User: The target is the sulfur carrier protein ThiS from Psychromonas.

Target sequence: MNVFVNEQTLEIAPDCNIEELLEALDKPLQGTAVAVNQNILSRSLWSDYSLQEGDHISLFQAIAGG

Starting antibody Fv: VH: QVQLVQSGAEVKKPGESLKISCKGSGYDFTRFWIGWVRQKPGKGLEWVGIIDPEDGFTRYSPSFQGLVTFSADKSSSTAYLQWSSLQASDTAIYYCARLSGTPGFWGYDVWGQGTTVTVSS VL: QSVLTQPPSASGTPGQRVTISCSGGSSLDEDANFNWYQQLPATAPKLLIYNNDQRPSGVSDRFSGSKSGTSASLAISGLQSVDEADYFCAAADINRFLLLFGGGTKLTVL

Folding the sequences together gives this model.
């Protein structure tokens, strides 16, 4: 299925959750904030939210260079 | 009952440090972000920033970057807002609020009562 | 400075319908979600509307919200003297991970 991560289209496996997405993208779980469809998603819910076709995911890293 | 209870009013002089608290109860403190909001006398709400108590992630409003520090203590379910050197322009009411961040609902759904900070010489 | 623009004041008489506007800047996504907060005199703000048009439990159906693109509107029907308060819109600038408040609208019930 297809989702958008920071405006880039990404094809992912069905039933992928946010935590698995971050791991697949090799993003650190610490220091990362996530929004799904303009709604901020708490870290404690990342493993509970299964991605849907066409979801818009925004990732923000406070430590990332720049 | 879900609550945020803030520490009492403070009267300070310019240059002094201050740490105020926001204690959550009635819910799992680490599952929700805590936001801080300033309201100067007679003015509107200003977003100061936000902290995730789970891992300590913080985002400060650009207007407050370098002026305040957030922290949280998971064991006491308490978030803190802290100044190293207060100025008269910091005089305001400071609210903490719980951010609900689920995919069908976001917003500051629970607010503390506010902490009044007065900074005068 | 706020990037969400609200009129500084609004007024109405009991029983009327009043609307309060909120205009987002170019930094908001077209899909941005708006919240509204009510602040009664000398009290903490209270969530009134979330996700553009949803009411939390306990909020009267006299309050309704809507949005069009990067603009939002709060409507209060059957205006009552207890509705006299400050009303703030809010939205996220997700690209910069900033939460924004409008400047607020003071509603007077005449």

Expert: Every structure and outcome here comes from a computational prediction, with no lab measurement behind it.

User: Where does the variant with H:E54N and H:L99I land relative to the starting design?

Expert: Below it, by prediction. H: and L: mark the antibody's heavy and light chains, each numbered sequentially; unprefixed residues are the target's. H:E54 in CDR-H2 grazes R43, and H:L99 in CDR-H3 rests against I40. The variant has no reliable pose, so lost charge attraction or a poorly fitting isoleucine are only guesses. The start remains the working design.

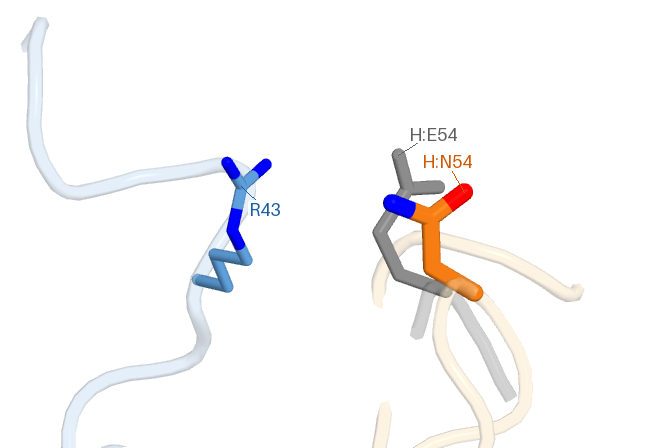
H:E54N near R43, overlaid on the earlier pose, with the old side chain gray, the new one orange and target residues blue. Throughout, dashed lines are the polar contacts of just the one model drawn; some don't hold up in repeat predictions, and the text doesn't count them.

User: Can I order H:D52E with L:D29V without worrying about losing binding?

Expert: Yes, predicted binding holds steady, though neither substitution is kept. The longer H:E52 brushes S42 as well as R43, while valine in CDR-L1 loosens the contact with Q38 and skims E7. The pose shifts: H:W33 gains a hydrogen bond to S42, but L:N33 loses one to N39, among other exchanges that seem to cancel.

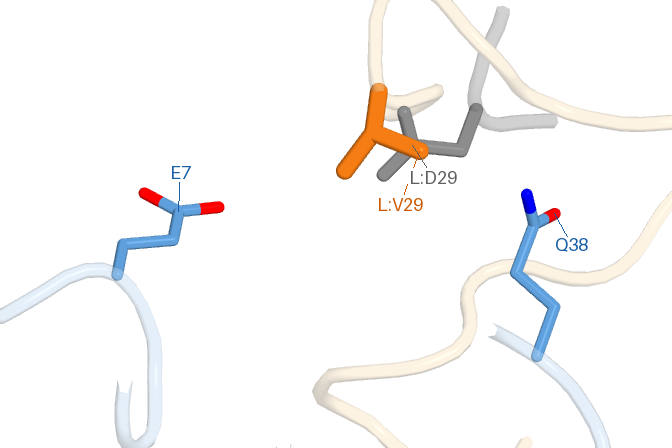
L:D29V with target residues E7 and Q38.

User: Would H:R31Q with L:I94Q give me a better binder than I have now?

Expert: No, a far worse one is predicted, with no dependable pose. H:R31 in CDR-H1 lies against S44, and L:I94 in CDR-L3 against A35 and Q38. A polar glutamine may suit the small, nonpolar A35 poorly, but the two effects cannot be separated.

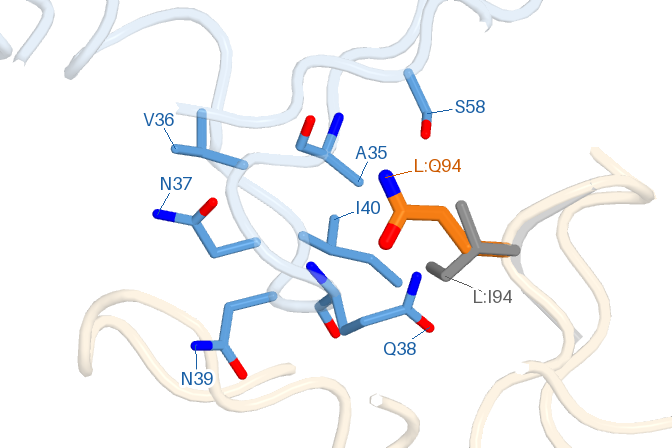
L:I94Q overlaid on the earlier pose, with the target's A35 to I40 and S58.

User: Is the version with H:G101D and H:W106Y a better binder than the working design?

Expert: No, they are predicted to be on par, so the working design stays. Both sit in CDR-H3. H:G101 lightly meets I40, L41 and S42, whereas aspartate only brushes N39. Tyrosine trades the tryptophan's hydrogen bond and packing at N39 for contact with I40. New hydrogen bonds from L:N95 to E7 and S58 may offset the losses.

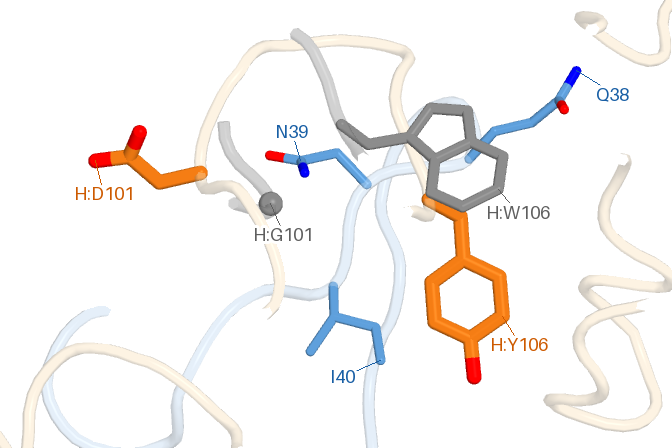
H:W106Y and H:G101D near Q38, N39 and I40, with the old binder overlaid on the new pose.

User: Does binding survive H:R31E with H:G101D intact?

Expert: Yes, intact in the model, but with no gain to carry forward. Glutamate gives up the arginine's contact with S44 and just reaches S42, while H:D101 again skims N39. The pose moves, losing contacts at N39 and I40 and adding others at T32, G65 and G66, which may compensate.

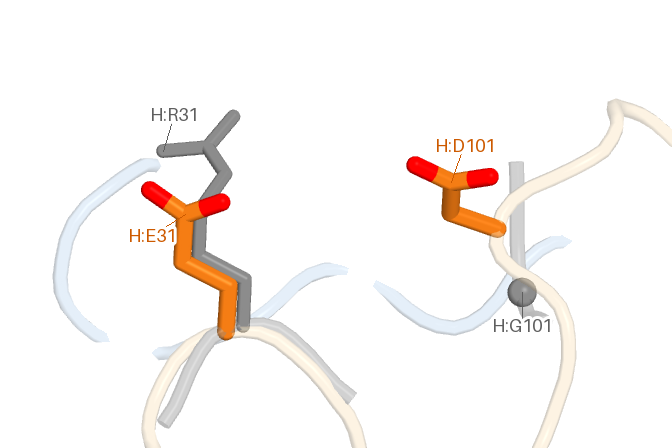
H:R31E and H:G101D, with the old binder overlaid on the new pose and no target residue near enough to draw.

User: I'm thinking about H:P103T with L:D31N. Worth it?

Expert: Not for binding; no change is expected, and neither is kept. H:P103 in CDR-H3 nestles against L41 and Y49, and threonine retains only Y49. L:N31 grazes Q38 just as the aspartate does. Losing the L41 contact appears tolerable in this pair.

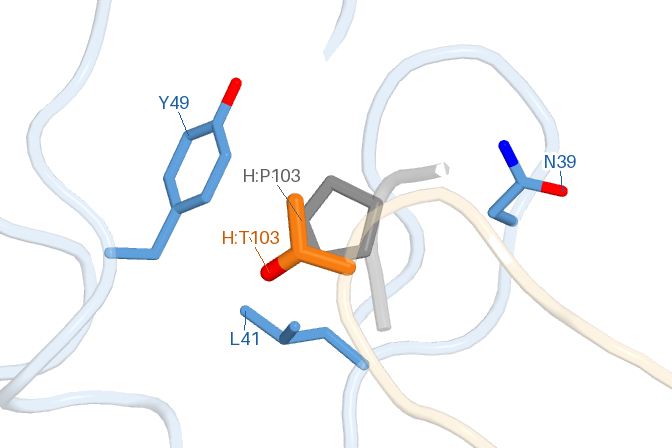
H:P103T with target residues N39, L41 and Y49.

User: Where does H:R31H with H:G104S land relative to the working design?

Expert: Above it in the prediction, so this becomes the working design. Histidine keeps the contact with S44, and serine in CDR-H3 stays at the edge of N39. The visible gains are in CDR-H2, where H:D52 forms a salt bridge with R43 and H:E54 settles against it. Removing a positive arginine may help the binder approach R43, though H:R31Q and H:R31E also remove it and bring no gain in their pairs.

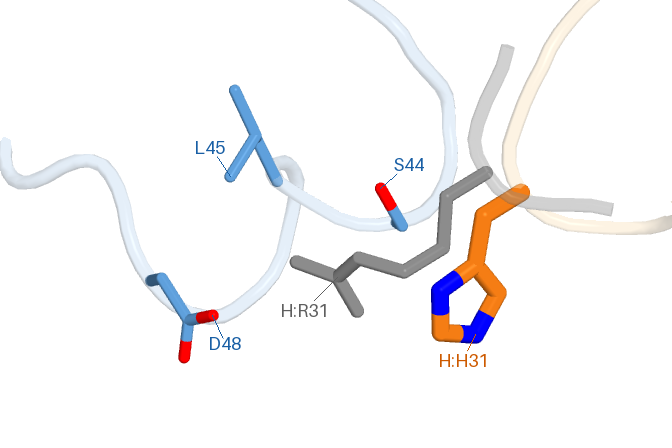
H:R31H with target residues S44, L45 and D48.

User: Can I order H:T102I with L:R96K without risking binding?

Expert: No, binding is predicted to drop. Isoleucine in CDR-H3 meets L45 as threonine does, and lysine in CDR-L3 stays marginal to F60. However, the H:D52 salt bridge with R43 disappears, along with a hydrogen bond from the H:G101 backbone to S42. The bulkier isoleucine may nudge its neighbor out of place.

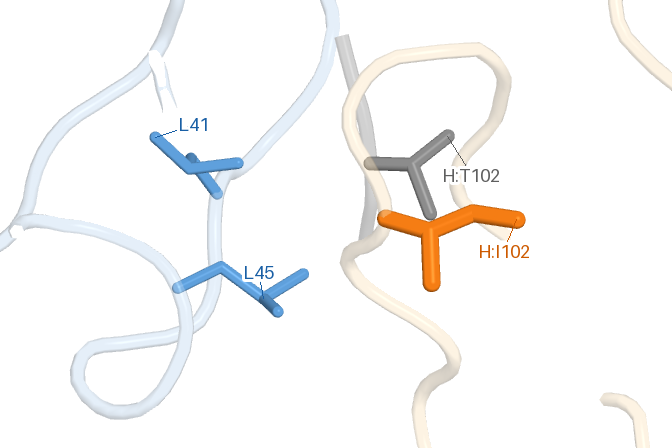
H:T102I with target residues L41 and L45.

User: Would H:F32H with H:W33L give me a better binder?

Expert: Yes, a better one is predicted, and both join the working design. In CDR-H1, H:F32 has no consistent contact, while histidine just reaches S42. Leucine exchanges the tryptophan's packing on A33 and I40 for S42. A smaller side chain may let the loop sit closer to that serine.

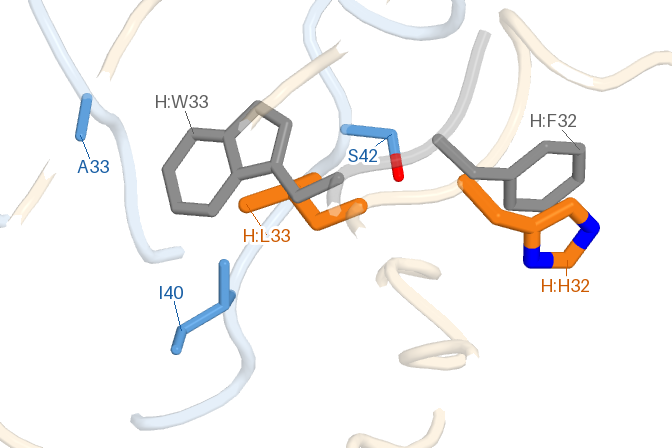
H:W33L and H:F32H with target residues A33, I40 and S42.

User: Is the version with H:D55N and H:P103I a better binder than the working design?

Expert: No, the prediction puts them level, so neither is adopted. H:D55 in CDR-H2 has a salt bridge with R43 and a backbone hydrogen bond to Q30. Neutral asparagine loses the bridge but bonds to the backbones of L29, G31 and T32, apparently a fair trade. H:I103 preserves the proline's packing on L41 and Y49 and its backbone bond to N39.

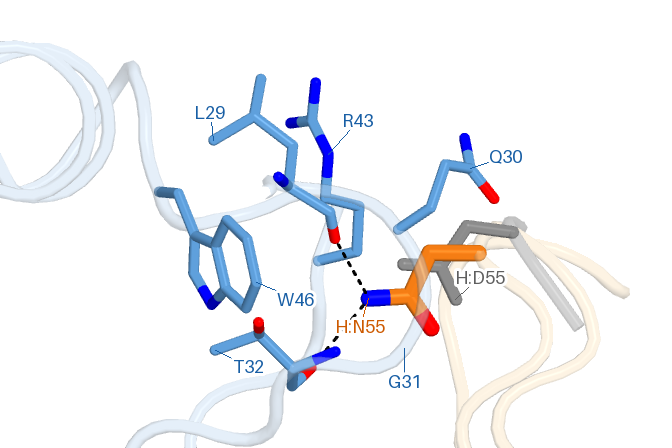
H:D55N with the target's L29 to T32, R43 and W46.

User: Does binding survive H:H31T with H:F57I intact?

Expert: No, predicted binding weakens sharply. Threonine still touches S44 but loses the backbone hydrogen bond to S42. In CDR-H2, the ring of H:F57 spreads across G31, T32, A33, F60 and A62, while isoleucine reaches only G31. This patch, mostly small residues, probably needs a broad, flat partner, though either substitution could contribute.

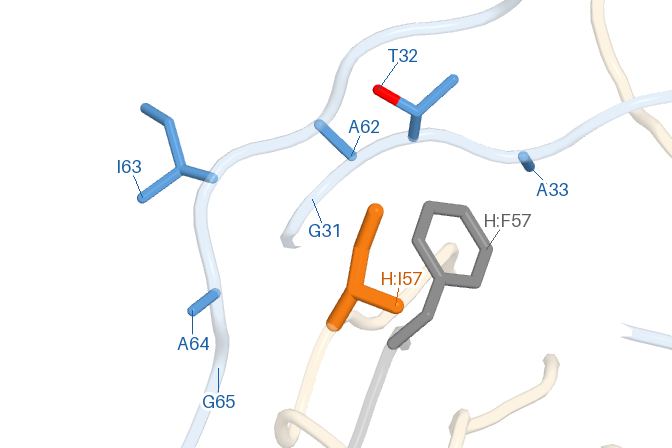
H:F57I with the target's G31 to A33 and A62 to G65.

User: What about H:T58E with L:D29M? Worth it?

Expert: Probably not; binding is predicted to fall. H:T58 in CDR-H2 and its replacement both only skim A62. Methionine removes the like-charge pairing of L:D29 with E7, but also loses its packing on Q38, which L:D31 takes up. Relieving that repulsion is apparently not enough, and the contacts leave the cause unclear.

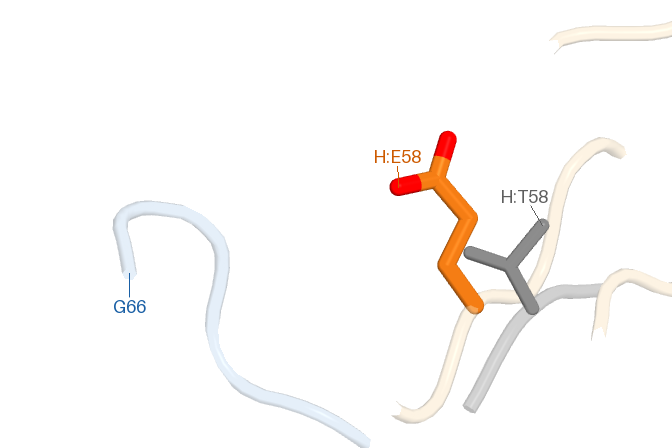
H:T58E with target residue G66.

User: Where does H:D52S with H:P103I land relative to the working design?

Expert: Below it, as modelled. H:D52 hydrogen-bonds to the backbone of R43, while the shorter serine makes no lasting contact. H:I103 keeps N39 and Y49 and swaps L41 for V36. Since H:P103I is tolerated alongside H:D55N, losing the aspartate is the likelier cause.

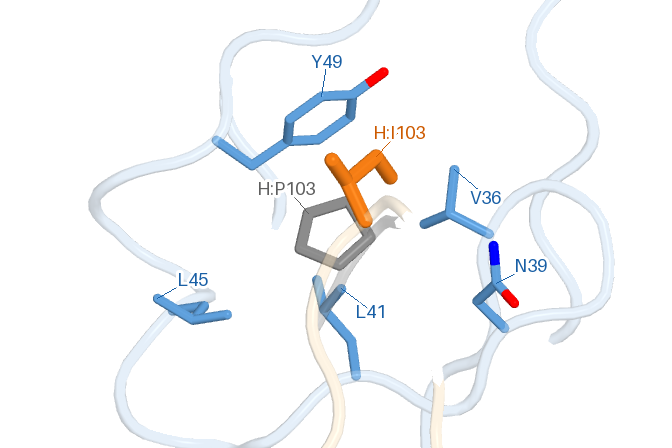
H:P103I with target residues V36, N39, L41, L45 and Y49.

User: Can I order H:S104L with L:D31K without worrying about binding?

Expert: No, a large drop is predicted. Leucine remains peripheral to N39, and lysine presses on Q38, which the aspartate only grazes. Meanwhile L:D29 loses Q38, and the backbone bond between H:G101 and S42 breaks. The larger side chains may crowd their loops.

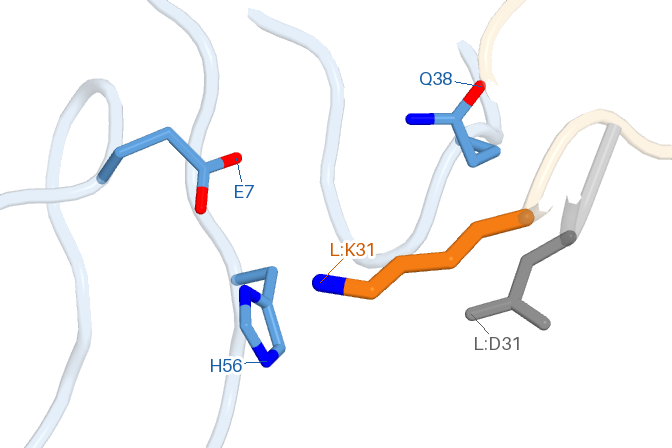
L:D31K with target residues E7, Q38 and H56.

User: Would H:L33W with H:P103L give me a better binder?

Expert: No, a worse one is expected. The restored tryptophan adds A33 and I40 to its S42 contact, and H:L103 keeps the proline's partners. Yet the H:G101 bond to S42, the L:N33 bond to N39 and the L:D29 contact with Q38 all vanish. Extra bulk may hold the binder away, consistent with the earlier gain involving H:W33L.

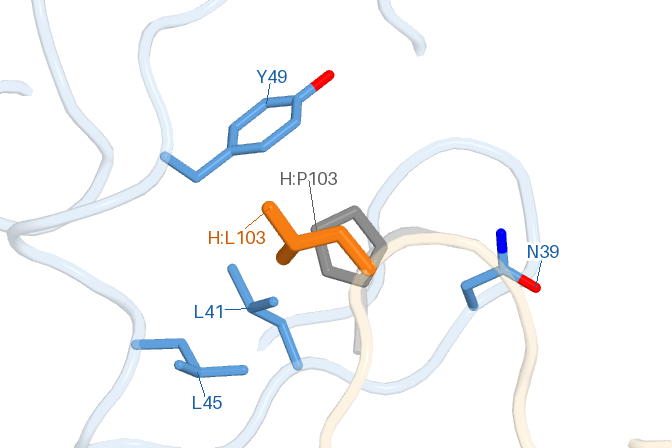
H:P103L with target residues N39, L41, L45 and Y49.

User: Is the version with H:R59D and L:N51F a better binder than the working design?

Expert: No, it is predicted to be much poorer, and no trustworthy pose emerges. H:R59 in CDR-H2 lies against F60, and L:N51 in CDR-L2 brushes N39. A short, negative aspartate is a poor substitute for arginine beside an aromatic ring, and phenylalanine could crowd N39, but both explanations are tentative.

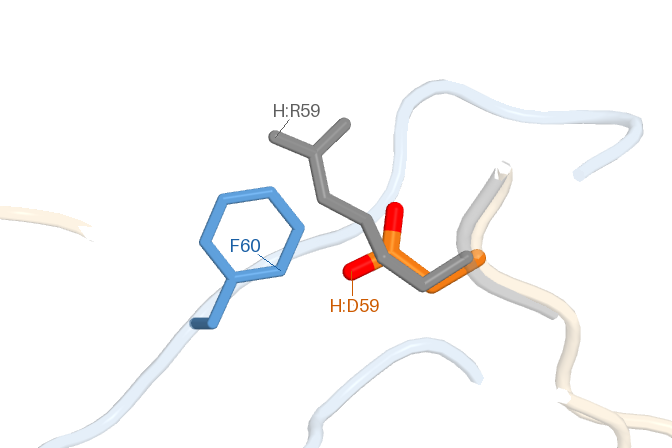
H:R59D overlaid on the earlier pose, with target residue F60.

User: Does binding survive H:G56S with L:N33T intact?

Expert: Yes, and it is predicted to improve, so both enter the working design. Neither glycine nor serine at H:56 in CDR-H2 holds a target contact. Threonine in CDR-L1 gives up the asparagine's hydrogen bond to N39, but the H:W106 backbone gains one. H:L33 and L:I94 also close onto I40, while H:F57 loses A62. Snugger packing around I40 may explain the gain.

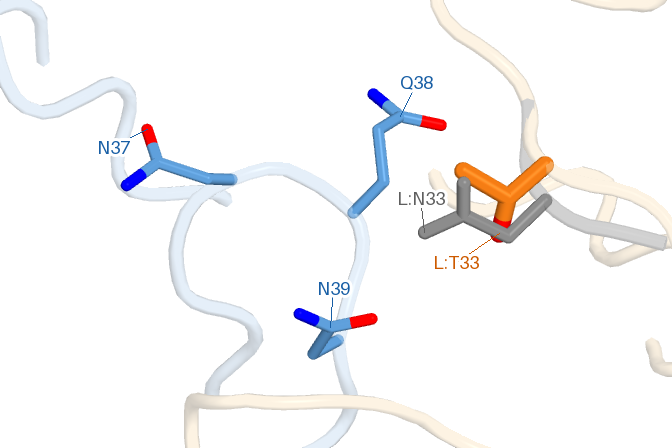
L:N33T with target residues N37, Q38 and N39.

User: Which design is best overall, and what does this target want?

Expert: The best carries H:R31H, H:F32H, H:W33L, H:G56S, H:G104S and L:N33T. Its predicted binding is far better than the start's, with moderate confidence in the interface.

Final sequence: VH: QVQLVQSGAEVKKPGESLKISCKGSGYDFTHHLIGWVRQKPGKGLEWVGIIDPEDSFTRYSPSFQGLVTFSADKSSSTAYLQWSSLQASDTAIYYCARLSGTPSFWGYDVWGQGTTVTVSS VL: QSVLTQPPSASGTPGQRVTISCSGGSSLDEDATFNWYQQLPATAPKLLIYNNDQRPSGVSDRFSGSKSGTSASLAISGLQSVDEADYFCAAADINRFLLLFGGGTKLTVL

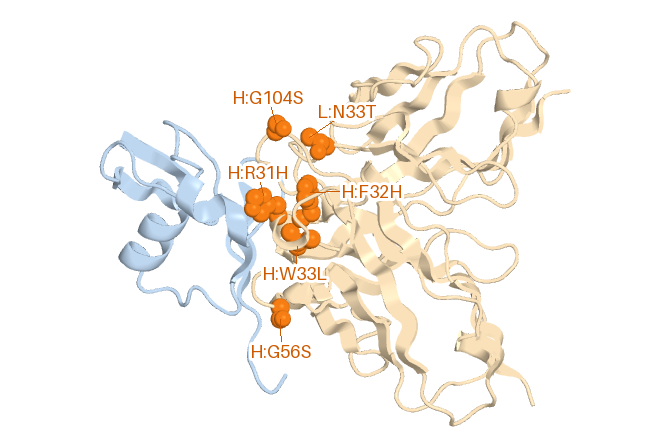
The final complex, with the target pale blue, the binder pale orange and side chains that differ from the start as orange spheres.

All substitutions come in pairs, so individual preferences are inferences. The predictions favor a nonpolar cluster around I40, formed by H:L33, H:L99, L:I94, L:F97 and L:L99. They also favor an aromatic ring at H:57 over G31 to A33 and F60, with H:R59 beside F60.

Around R43 they favor acidic side chains, especially H:D52, although H:55 tolerates asparagine. H:H31 suits S44, and the backbones of H:H31 and H:G101 bond to S42. N39 is held by the backbones of H:P103 and H:W106, and H:103 accepts proline, threonine or isoleucine against Y49.

The changes to avoid are those that accompany the steepest predicted losses: stripping the ring from H:57, making L:94 polar, reversing the charge at H:59, or enlarging H:104 and L:31. Added bulk deserves caution generally, since several weaker variants keep or gain local packing while losing the H:G101 bond to S42.